The target is a bacterial thioredoxin-dependent peroxiredoxin.

Target sequence: MDFSLPITSGGEFKLSELTKPLVLFFYPRDNTPGCTVENQDFSRLYPEFIKAGYEVLGISRDKHITHCNFQKKHALTHQLLADPEETVCNLFNVMKDKTMYGKPVRGIERSTFILDKEKNIIKEWRKVTVDNHAEEVLEFIKSLG

Starting binder sequence: SEEEEERQADIMWAFLKEAEGRIDRLQDSGLASIESWEAVLEDIFARAKKELTPKNFRKFRRDAIAYFMP

Computed backbone of the complex, before any changes:
């Protein structure tokens, strides 16, 4: 699989150009309580992910500039991908449709994926609750050796 | 009645869309924060409480918090 999205470090991130395994975590929206804690947890553990040889990227439908402001505000150590068109969200099937007050709404179901160097999904978490999640992902990676 | 519940649903939807628009503008302008989002929701809840039945207002408040504050 492949995709290309704006990344907070500048320019475009292209998955096919990444030469290391990836933790990709999808979250609903920048600047919300749960999503802020999730990003802060991954940011705090980011050096350990890097030491284990893994890249970590967060992704949501927020605009690139919103991601840049969010990253700066919280001094996040990992980069963020902007998917306002939902292209990658749909590729990973993380969009949930539901009805509110008789009207359709769409949102990201909090999910995390591990991709190997060949871009195969080797692990996924869906319906993620934030508490201890980044730690759980790191523990899984360490269990692989 | 079905007619009244439909009016209540329309009111809840209208407030949800107003809140979403205001929150989106805060995000776009770089002024978004948990505090600014809470201020939008407090205003929305104060006005919605006046137009919804107590049961529907409690549902609306729960739904809006879950929708906007994940």
């Amino acid at each position: 699989m492949d995709f290309s999205l704006p990344i907070t470090s500048g320019g475009e991130f292209k998955l096919s150009e990444l030469t290391k395994p990836l933790v990709l975590f999808f979250y609903p929206r920048d600047n919300t309580p749960g999503c802020t804690v999730e990003n802060q947890d991954f940011s705090r553990l980011y050096p350990e992910f890097i030491k284990a040889g893994y890249e970590v990227l967060g992704i949501s439908r927020d605009k690139h500039i919103t991601h840049c402001n969010f990253q700066k505000k919280h001094a996040l150590t990992h980069q963020l991908l902007a998917d306002p068109e939902e292209t990658v969200c749909n590729l990973f099937n993380v969009m949930k449709d539901k009805t509110m007050y008789g009207k359709p709404v769409r949102g990201i179901e909090r999910s995390t994926f591990i991709l190997d160097k060949e871009k195969n999904i080797i692990k996924e978490w869906r319906k993620v609750t934030v508490d201890n999640h980044a730690e759980e992902v790191l523990e899984f990676i360490k269990s692989l050796g | 009645s079905e007619e009244e519940e439909e009016r209540q649903a329309d009111i809840m939807w209208a407030f949800l869309k107003e809140a979403e628009g205001r929150i989106d503008r805060l995000q776009d302008s770089g002024l978004a924060s948990i505090e600014s989002w809470e201020a939008v929701l407090e205003d929305i809840f104060a006005r919605a409480k006046k137009e919804l039945t107590p049961k529907n207002f409690r549902k609306f408040r729960r739904d809006a918090i879950a929708y906007f504050m994940p």

Every structure here is computed, and every binding outcome is inferred from those structures rather than measured.

Problem. The reference is the best design so far, initially the starting binder. Are the binder substitutions W13H and Y67W together predicted to be deleterious to binding?

Solution. Yes, deleterious, so neither is kept. In helix 1, W13 spans target Y101, K103 and V105, whereas the smaller histidine reaches only K103. In helix 3, W67 retains the tyrosine's contacts with target M100 and V105 and adds K98 and R106, while binder L16 gains target Y101. Lost coverage at position 13 may outweigh these additions.

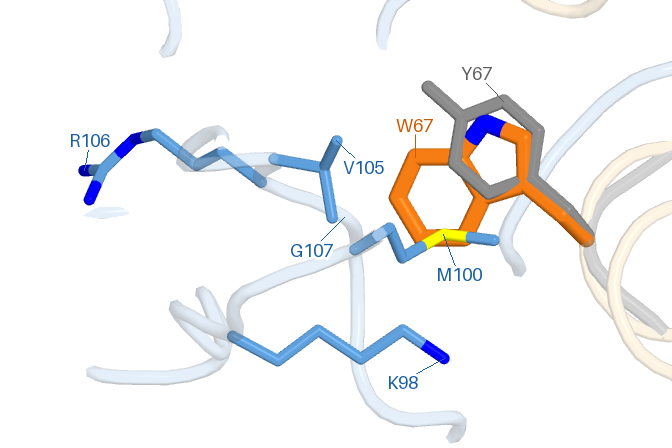
Close-up of Y67W (old side chain gray, new one orange) with target K98, M100, V105 and R106 (blue). Each close-up shows one of several predicted models, with close polar atoms joined by dashes; the text follows the consensus of the predictions, so the two can differ.

Problem. What is your best estimate: does W13I with A32S strengthen, weaken or preserve binding?

Solution. It weakens binding greatly, by this prediction, and the reference stands. I13 touches target Y101 but misses K103 and V105. In the binder's loop, A32 rests against target N31 and hydrogen-bonds through its backbone to K73; serine only grazes N31. Binder Q27 also loses hydrogen bonds to target D30 and N31. A new salt bridge from binder E35 to target K73 apparently cannot compensate.

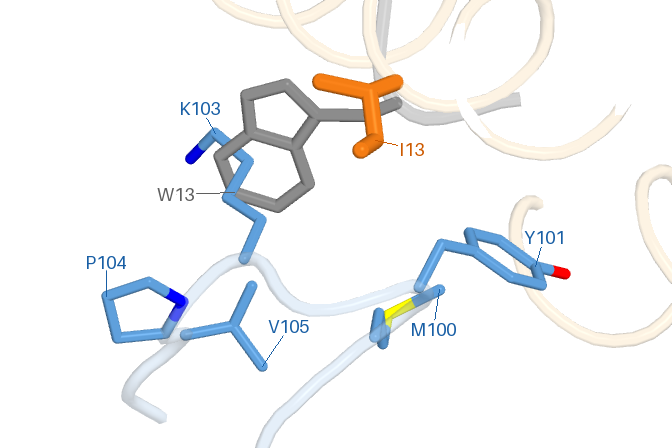
W13I with target Y101, K103 and V105.

Problem. Does the S33A, M69V design gain or lose predicted affinity compared with the reference?

Solution. It loses predicted affinity and is dropped. Alanine removes the light contact of loop residue S33 with target N31 and K73, while V69, near the binder's end, still meets target P33. Elsewhere, binder Q27 and A32 lose interactions with target N31, and binder W37 trades target R29 for P33. Loosening around N31 may be the cost, despite a new backbone hydrogen bond from binder P70 to target R110.

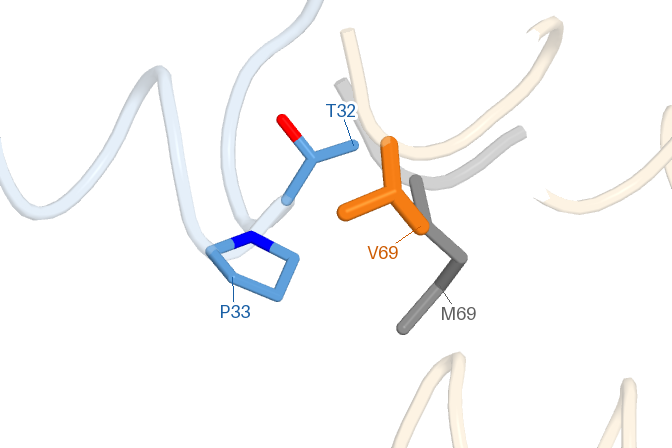
M69V beside target T32 and P33.

Problem. Is E38A predicted to be deleterious to binding?

Solution. No, it is predicted to be neutral, and the reference is unchanged. Neither side chain at this helix 2 position makes lasting contact with the target, so the charge seems dispensable. Binder Y67 slips off target V105 without evident penalty.

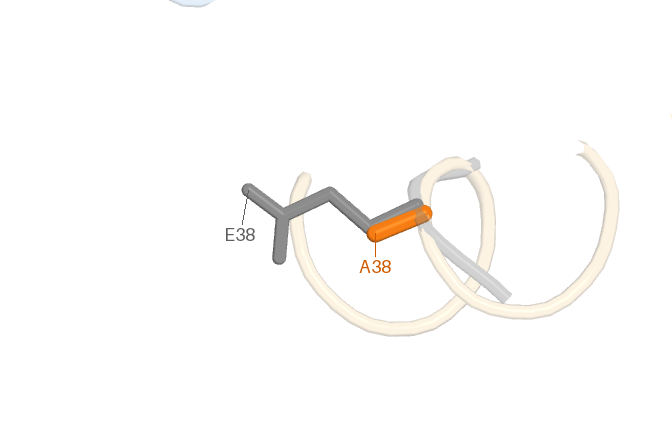
E38A, with no target residue near enough to draw.

Problem. Would you estimate that I34Q strengthens, weakens or preserves binding?

Solution. It preserves binding, by this prediction, and the reference keeps I34. This helix 2 isoleucine lies against target P33, which the polar glutamine only brushes. Close hydrophobic contact here appears to matter little.

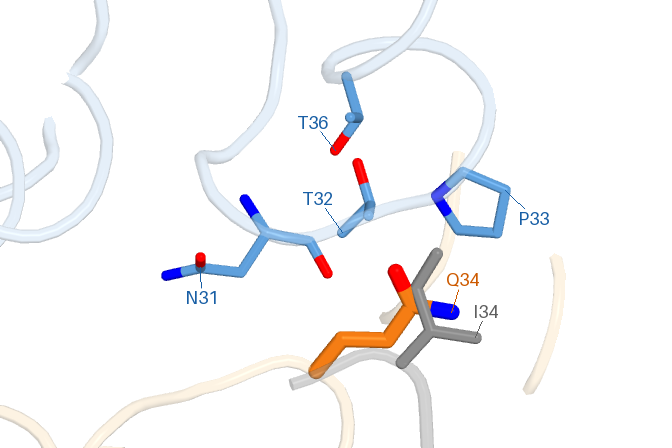
I34Q near target N31, T32, P33 and T36.

Problem. Does the L31E design gain or lose predicted affinity?

Solution. Neither; predicted affinity is conserved, and the reference stays. This loop position engages the target with neither leucine nor glutamate, which probably explains why it accepts so different a side chain.

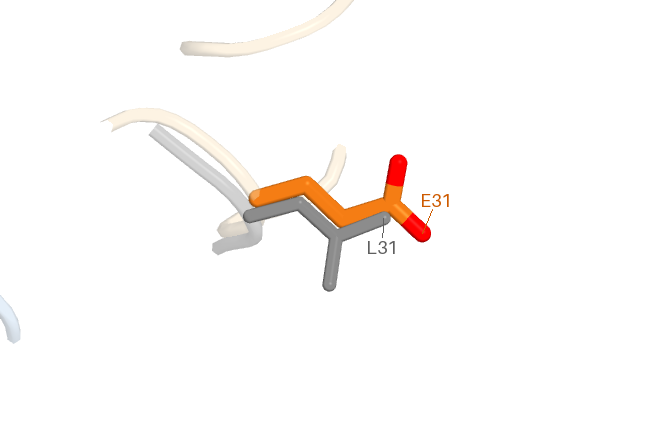
L31E, with no target residue close enough to appear.

Problem. Is A9M with F68L predicted to be deleterious to binding?

Solution. No; the pair is predicted to be advantageous, and this design becomes the reference. In helix 1, M9 meets target Y101 as alanine did, but offers the ring a longer nonpolar side chain. In helix 3, L68 skims target R29 and T32 just as phenylalanine did. Binder W37 gains contact with target N31, which may help, but the gain cannot be assigned to either substitution.

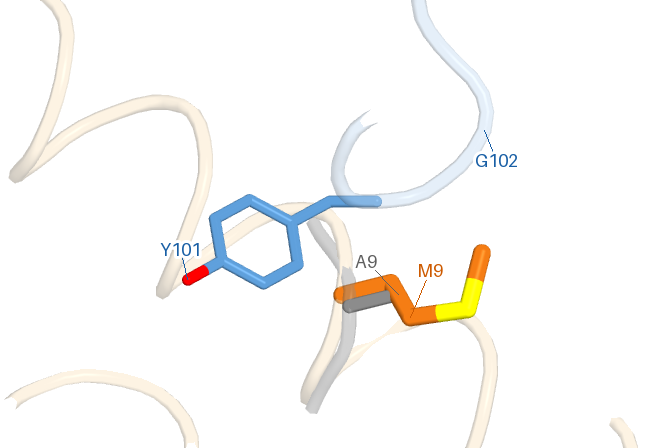
A9M beside target Y101 and G102.

Problem. By your best estimate, does K59E with P70V strengthen, weaken or preserve binding?

Solution. It weakens binding, by this prediction, and is discarded. The binder's terminal P70 nestles against target P28 and T32, with backbone hydrogen bonds to T32 and G34. Valine gives up T32, although its backbone gains C35 and R110. Position 59 in helix 3 stays marginal to target Y101, but nearby binder D63 loses its hydrogen bond and packing with that tyrosine. Binder W37 also leaves target N31. The new negative charge may disturb D63, though either substitution could be responsible.

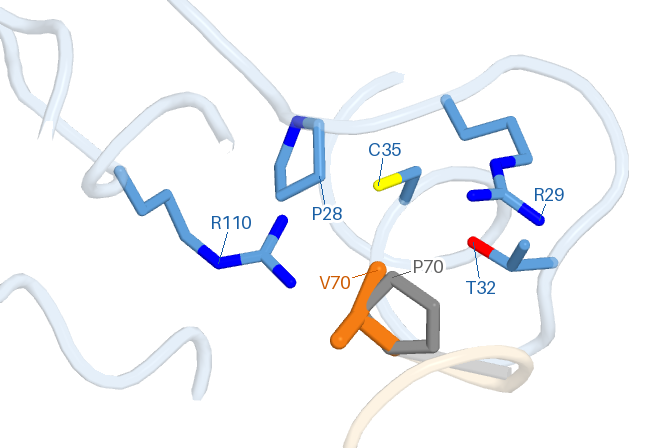
P70V among target P28, R29, T32, C35 and R110.

Problem. Compared with the reference, does the D10A design gain or lose predicted affinity?

Solution. Neither; predicted affinity is conserved, and D10 stays. Although it adjoins M9 in helix 1, this position has no stable target contact as aspartate or alanine, so there seems little to lose.

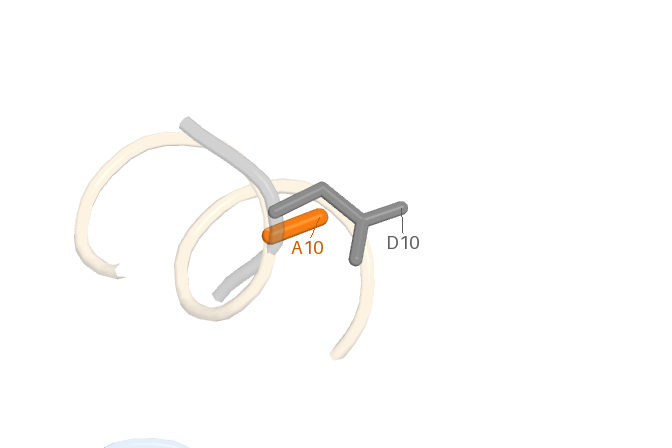
D10A, with no target residue within drawing range.

Problem. Are D63W and Y67L together predicted to be deleterious to binding?

Solution. Yes, severely deleterious in the model, so the reference holds. D63 in helix 3 lies against target M100 and Y101 and hydrogen-bonds to Y101. Tryptophan keeps the packing but loses the bond, and binder F60 loses contact with Y101. L67 still reaches target M100 and V105, though without an aromatic ring. The missing hydrogen bond is a plausible cause, but is not tested alone.

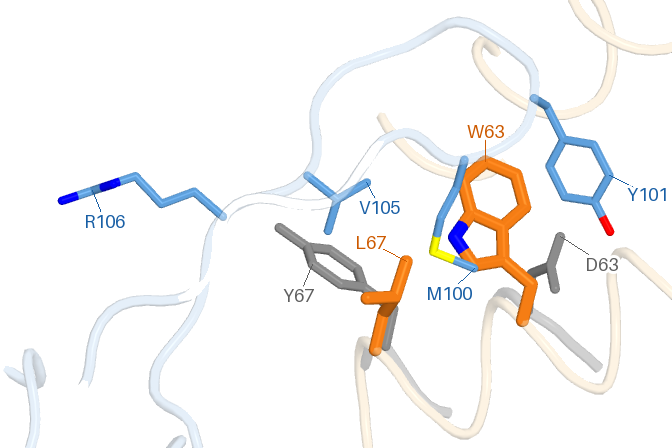
D63W and Y67L with target M100, Y101, V105 and R106.

Problem. Would you expect I34M with P70M to strengthen, weaken or preserve binding?

Solution. It weakens binding, by this prediction, and neither substitution is retained. M34 touches target P33 as isoleucine does. M70 keeps the backbone hydrogen bonds and adds one to target R110, yet, like valine, it no longer packs against target T32. Since position 34 tolerates glutamine, the loss of proline's compact, rigid ring is the likelier cause.

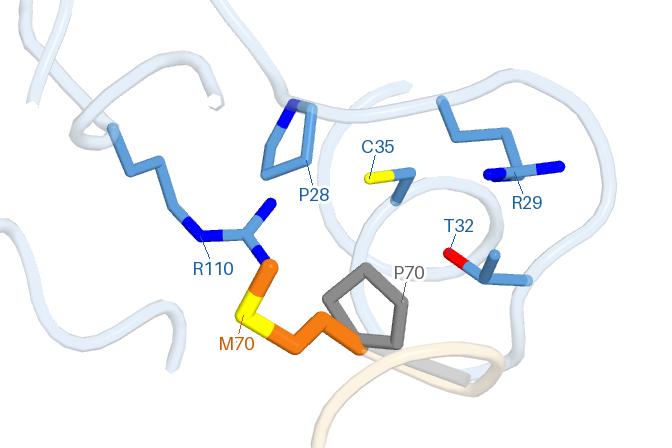
P70M among target P28, R29, T32, C35 and R110.

Problem. Does the M9A, D43E design gain or lose predicted affinity?

Solution. Neither; predicted affinity is conserved, so the reference keeps M9 and D43. Alanine still touches target Y101, and position 43 in helix 2 makes no persistent contact either way. This hints that F68L matters more than A9M in their joint gain, although D43E clouds the comparison.

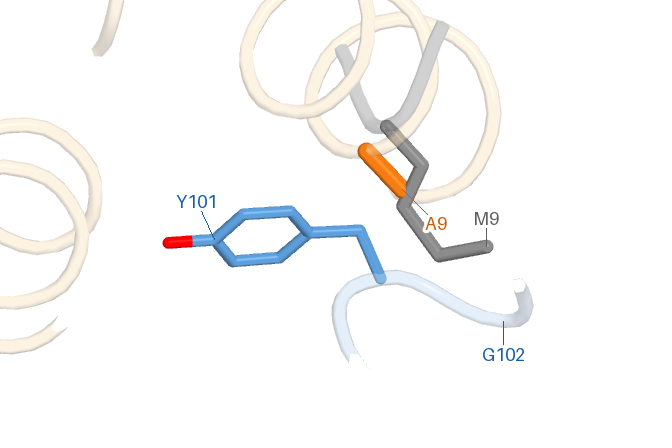
M9A beside target Y101 and G102.

Problem. Is M9A with Q27D predicted to be deleterious to binding?

Solution. Yes, deleterious in the model, and the design is set aside. A9 again keeps target Y101. Q27 in helix 1 hydrogen-bonds to target N31 and the backbone of D30, and lies against T66. Aspartate retains the N31 bond and forms a salt bridge with target R29, but loses the D30 bond and brings negative charge close to target D62. Binder I34 and W37 lose target P33 and N31, respectively. Because M9A is tolerated in the previous design, the aspartate is the main suspect.

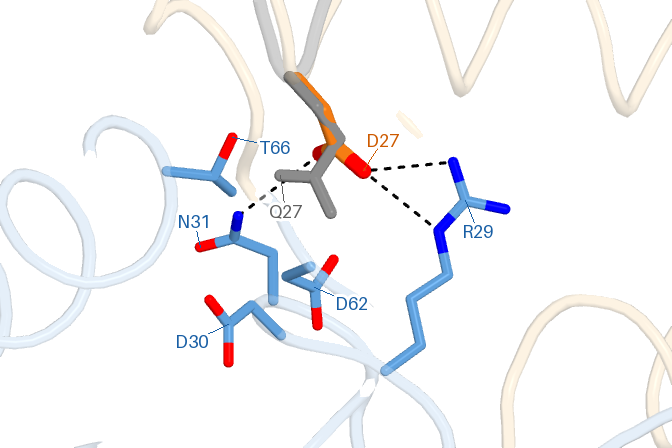
Q27D with target R29, D30, N31, D62 and T66.

Problem. What is your best estimate: does I23M with F60L strengthen, weaken or preserve binding?

Solution. It strengthens binding, by this prediction, and both substitutions enter the reference. Position 23 in helix 1 only grazes target R29, before and after. In helix 3, leucine maintains the phenylalanine's contact with target Y101, and binder K59 now settles against that tyrosine too, while binder A32 loses its backbone hydrogen bond to target K73. The smaller leucine may let the helix fit Y101 more closely, but the two contributions are not separated.

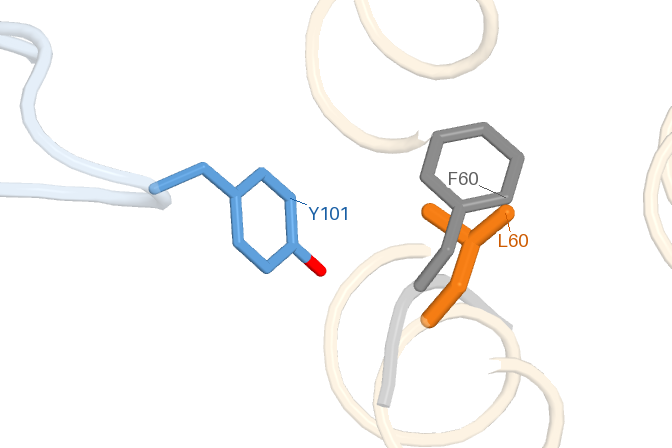
F60L beside target Y101.

Problem. Does the L68V design gain or lose predicted affinity relative to the new reference?

Solution. It loses predicted affinity, so L68 stays. Both side chains only skim target R29 and T32. A salt bridge between binder D24 and target R29 disappears, while binder Q27 and A32 gain interactions with target N31 and K73, respectively. These contacts do not clearly explain the loss; the β-branched valine may simply suit helix 3 less well.

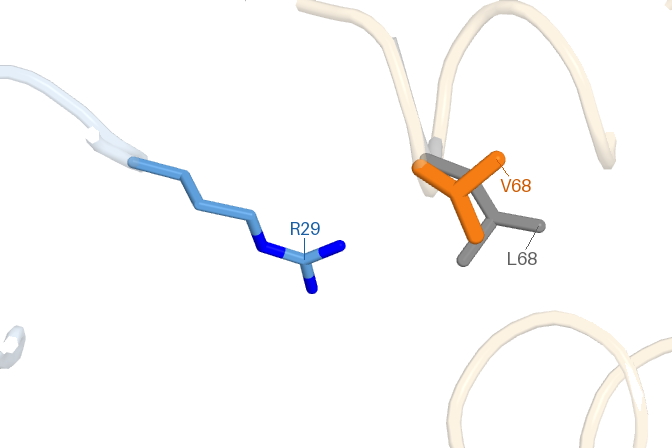
L68V near target R29.

Problem. Is W13Y predicted to be deleterious to binding?

Solution. Yes, deleterious in the model, and W13 is retained. Tyrosine covers target Y101 and K103 but falls short of V105, and a new salt bridge from binder D10 to target K103 does not make up the difference. Histidine and isoleucine also miss V105, suggesting that this patch suits tryptophan's broad double ring.

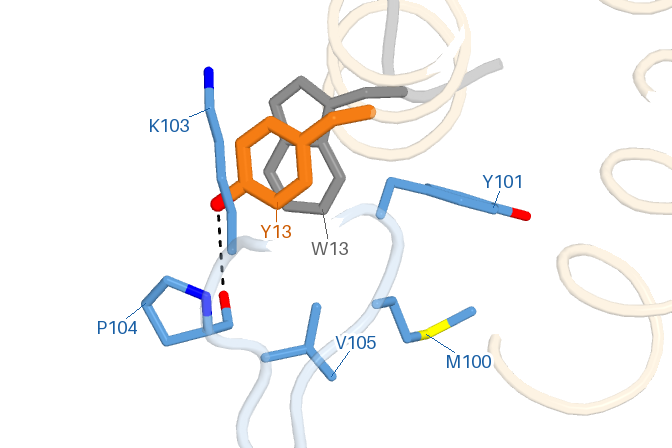
W13Y with target Y101, K103 and V105.

Problem. Would you estimate that L16A with D63I strengthens, weakens or preserves binding?

Solution. It weakens binding sharply, by this prediction, and the reference is unchanged. L16 in helix 1 touches target M100 and Y101, and alanine reaches neither. I63 stays against Y101 but loses M100 and cannot supply the aspartate's hydrogen bond. Binder M9, W13 and L60 all lose Y101 as well, so the pair appears to undo the whole cluster around that ring.

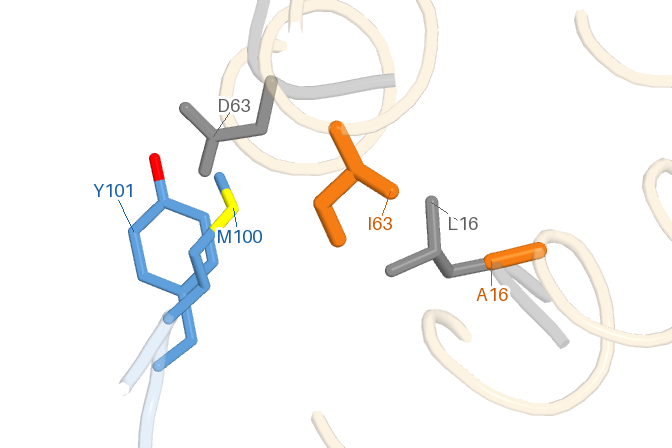
L16A and D63I with target M100 and Y101.

Problem. Does the Q27E, L68W design gain or lose predicted affinity?

Solution. It loses a great deal of predicted affinity and is not kept. In the reference, Q27 hydrogen-bonds to target D30, N31 and D62. Glutamate, lacking the amide's donor group, loses these bonds and the T66 contact, and puts like charge beside D62. W68 presses against target R29, while binder D24 loses its salt bridge to that arginine and binder Y67 leaves target M100 and V105. Repulsion and excess bulk may both contribute.

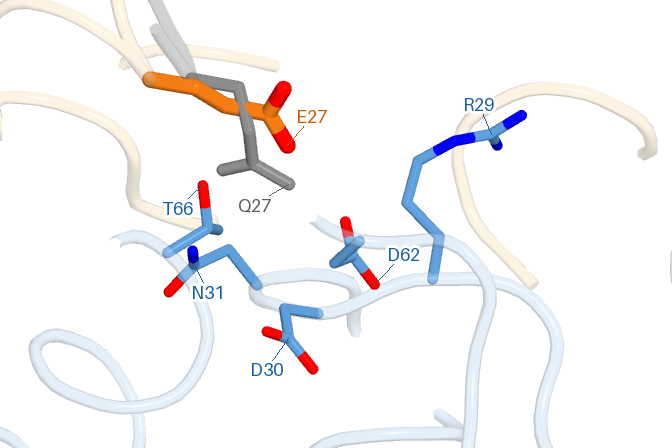
Q27E with target R29, D30, N31, D62 and T66.

Problem. Is W37F predicted to be deleterious to binding?

Solution. No; it is predicted to be advantageous and joins the reference. In helix 2, tryptophan contacts target R29, N31 and T32, while phenylalanine keeps only N31 and T32. Binder A32 regains its backbone hydrogen bond to target K73 and binder I34 reaches target T32, although binder Q27 loses its bond to target D62. The smaller ring probably lets its neighbours sit closer to this target loop.

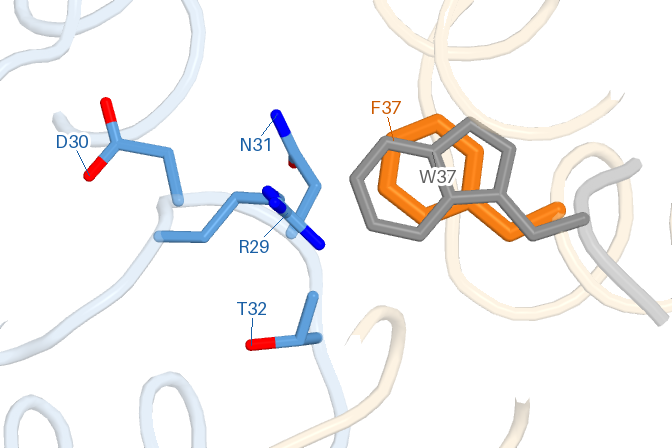
W37F with target R29, D30, N31 and T32.

The best design carries A9M, I23M, W37F, F60L and F68L. It is predicted to bind far better than the starting binder, with a confidently modelled interface.

Final binder sequence: SEEEEERQMDIMWAFLKEAEGRMDRLQDSGLASIESFEAVLEDIFARAKKELTPKNFRKLRRDAIAYLMP

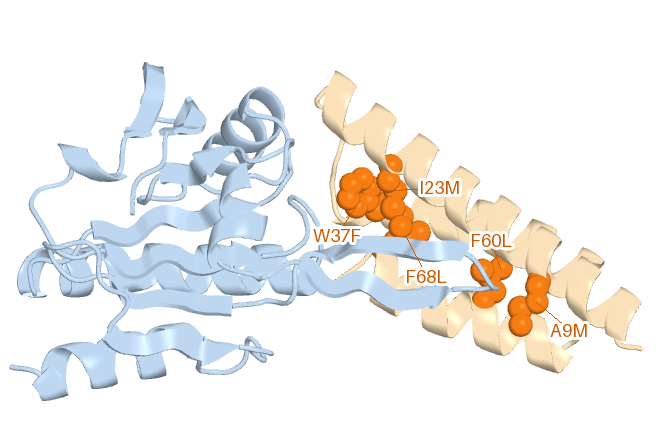
The whole final complex, with the target pale blue, the binder pale orange and side chains that differ from the start as orange spheres.

The predictions favor a binder that holds two patches of this target. Around target M100, Y101, K103 and V105, they favor a mostly nonpolar cluster of binder M9, M12, W13, L16, L60 and Y67, with D63 supplying a hydrogen bond to Y101. Tryptophan is the best side chain tried at 13, while position 9 seems to accept alanine. Support for L16, L60, D63 and Y67 comes only from paired substitutions.

Along target P28 to C35, the predictions favor a neutral amide at binder position 27, a small alanine at 32, phenylalanine over tryptophan at 37, leucine at 68 and a terminal proline against target P28 and T32. Of these, only 37 and 68 are tested singly. Binder D28 adds a salt bridge to target K63 but is never varied.

The changes to avoid, by these predictions, are negative charge at 27 near target D62, smaller side chains at 13 or 16, hydrophobic replacements for D63 or P70, and valine or probably tryptophan at 68. Binder positions 10, 31, 34, 38 and 43 appear tolerant of the substitutions that leave predicted binding unchanged, and added bulk or extra contacts alone do not reliably improve a design.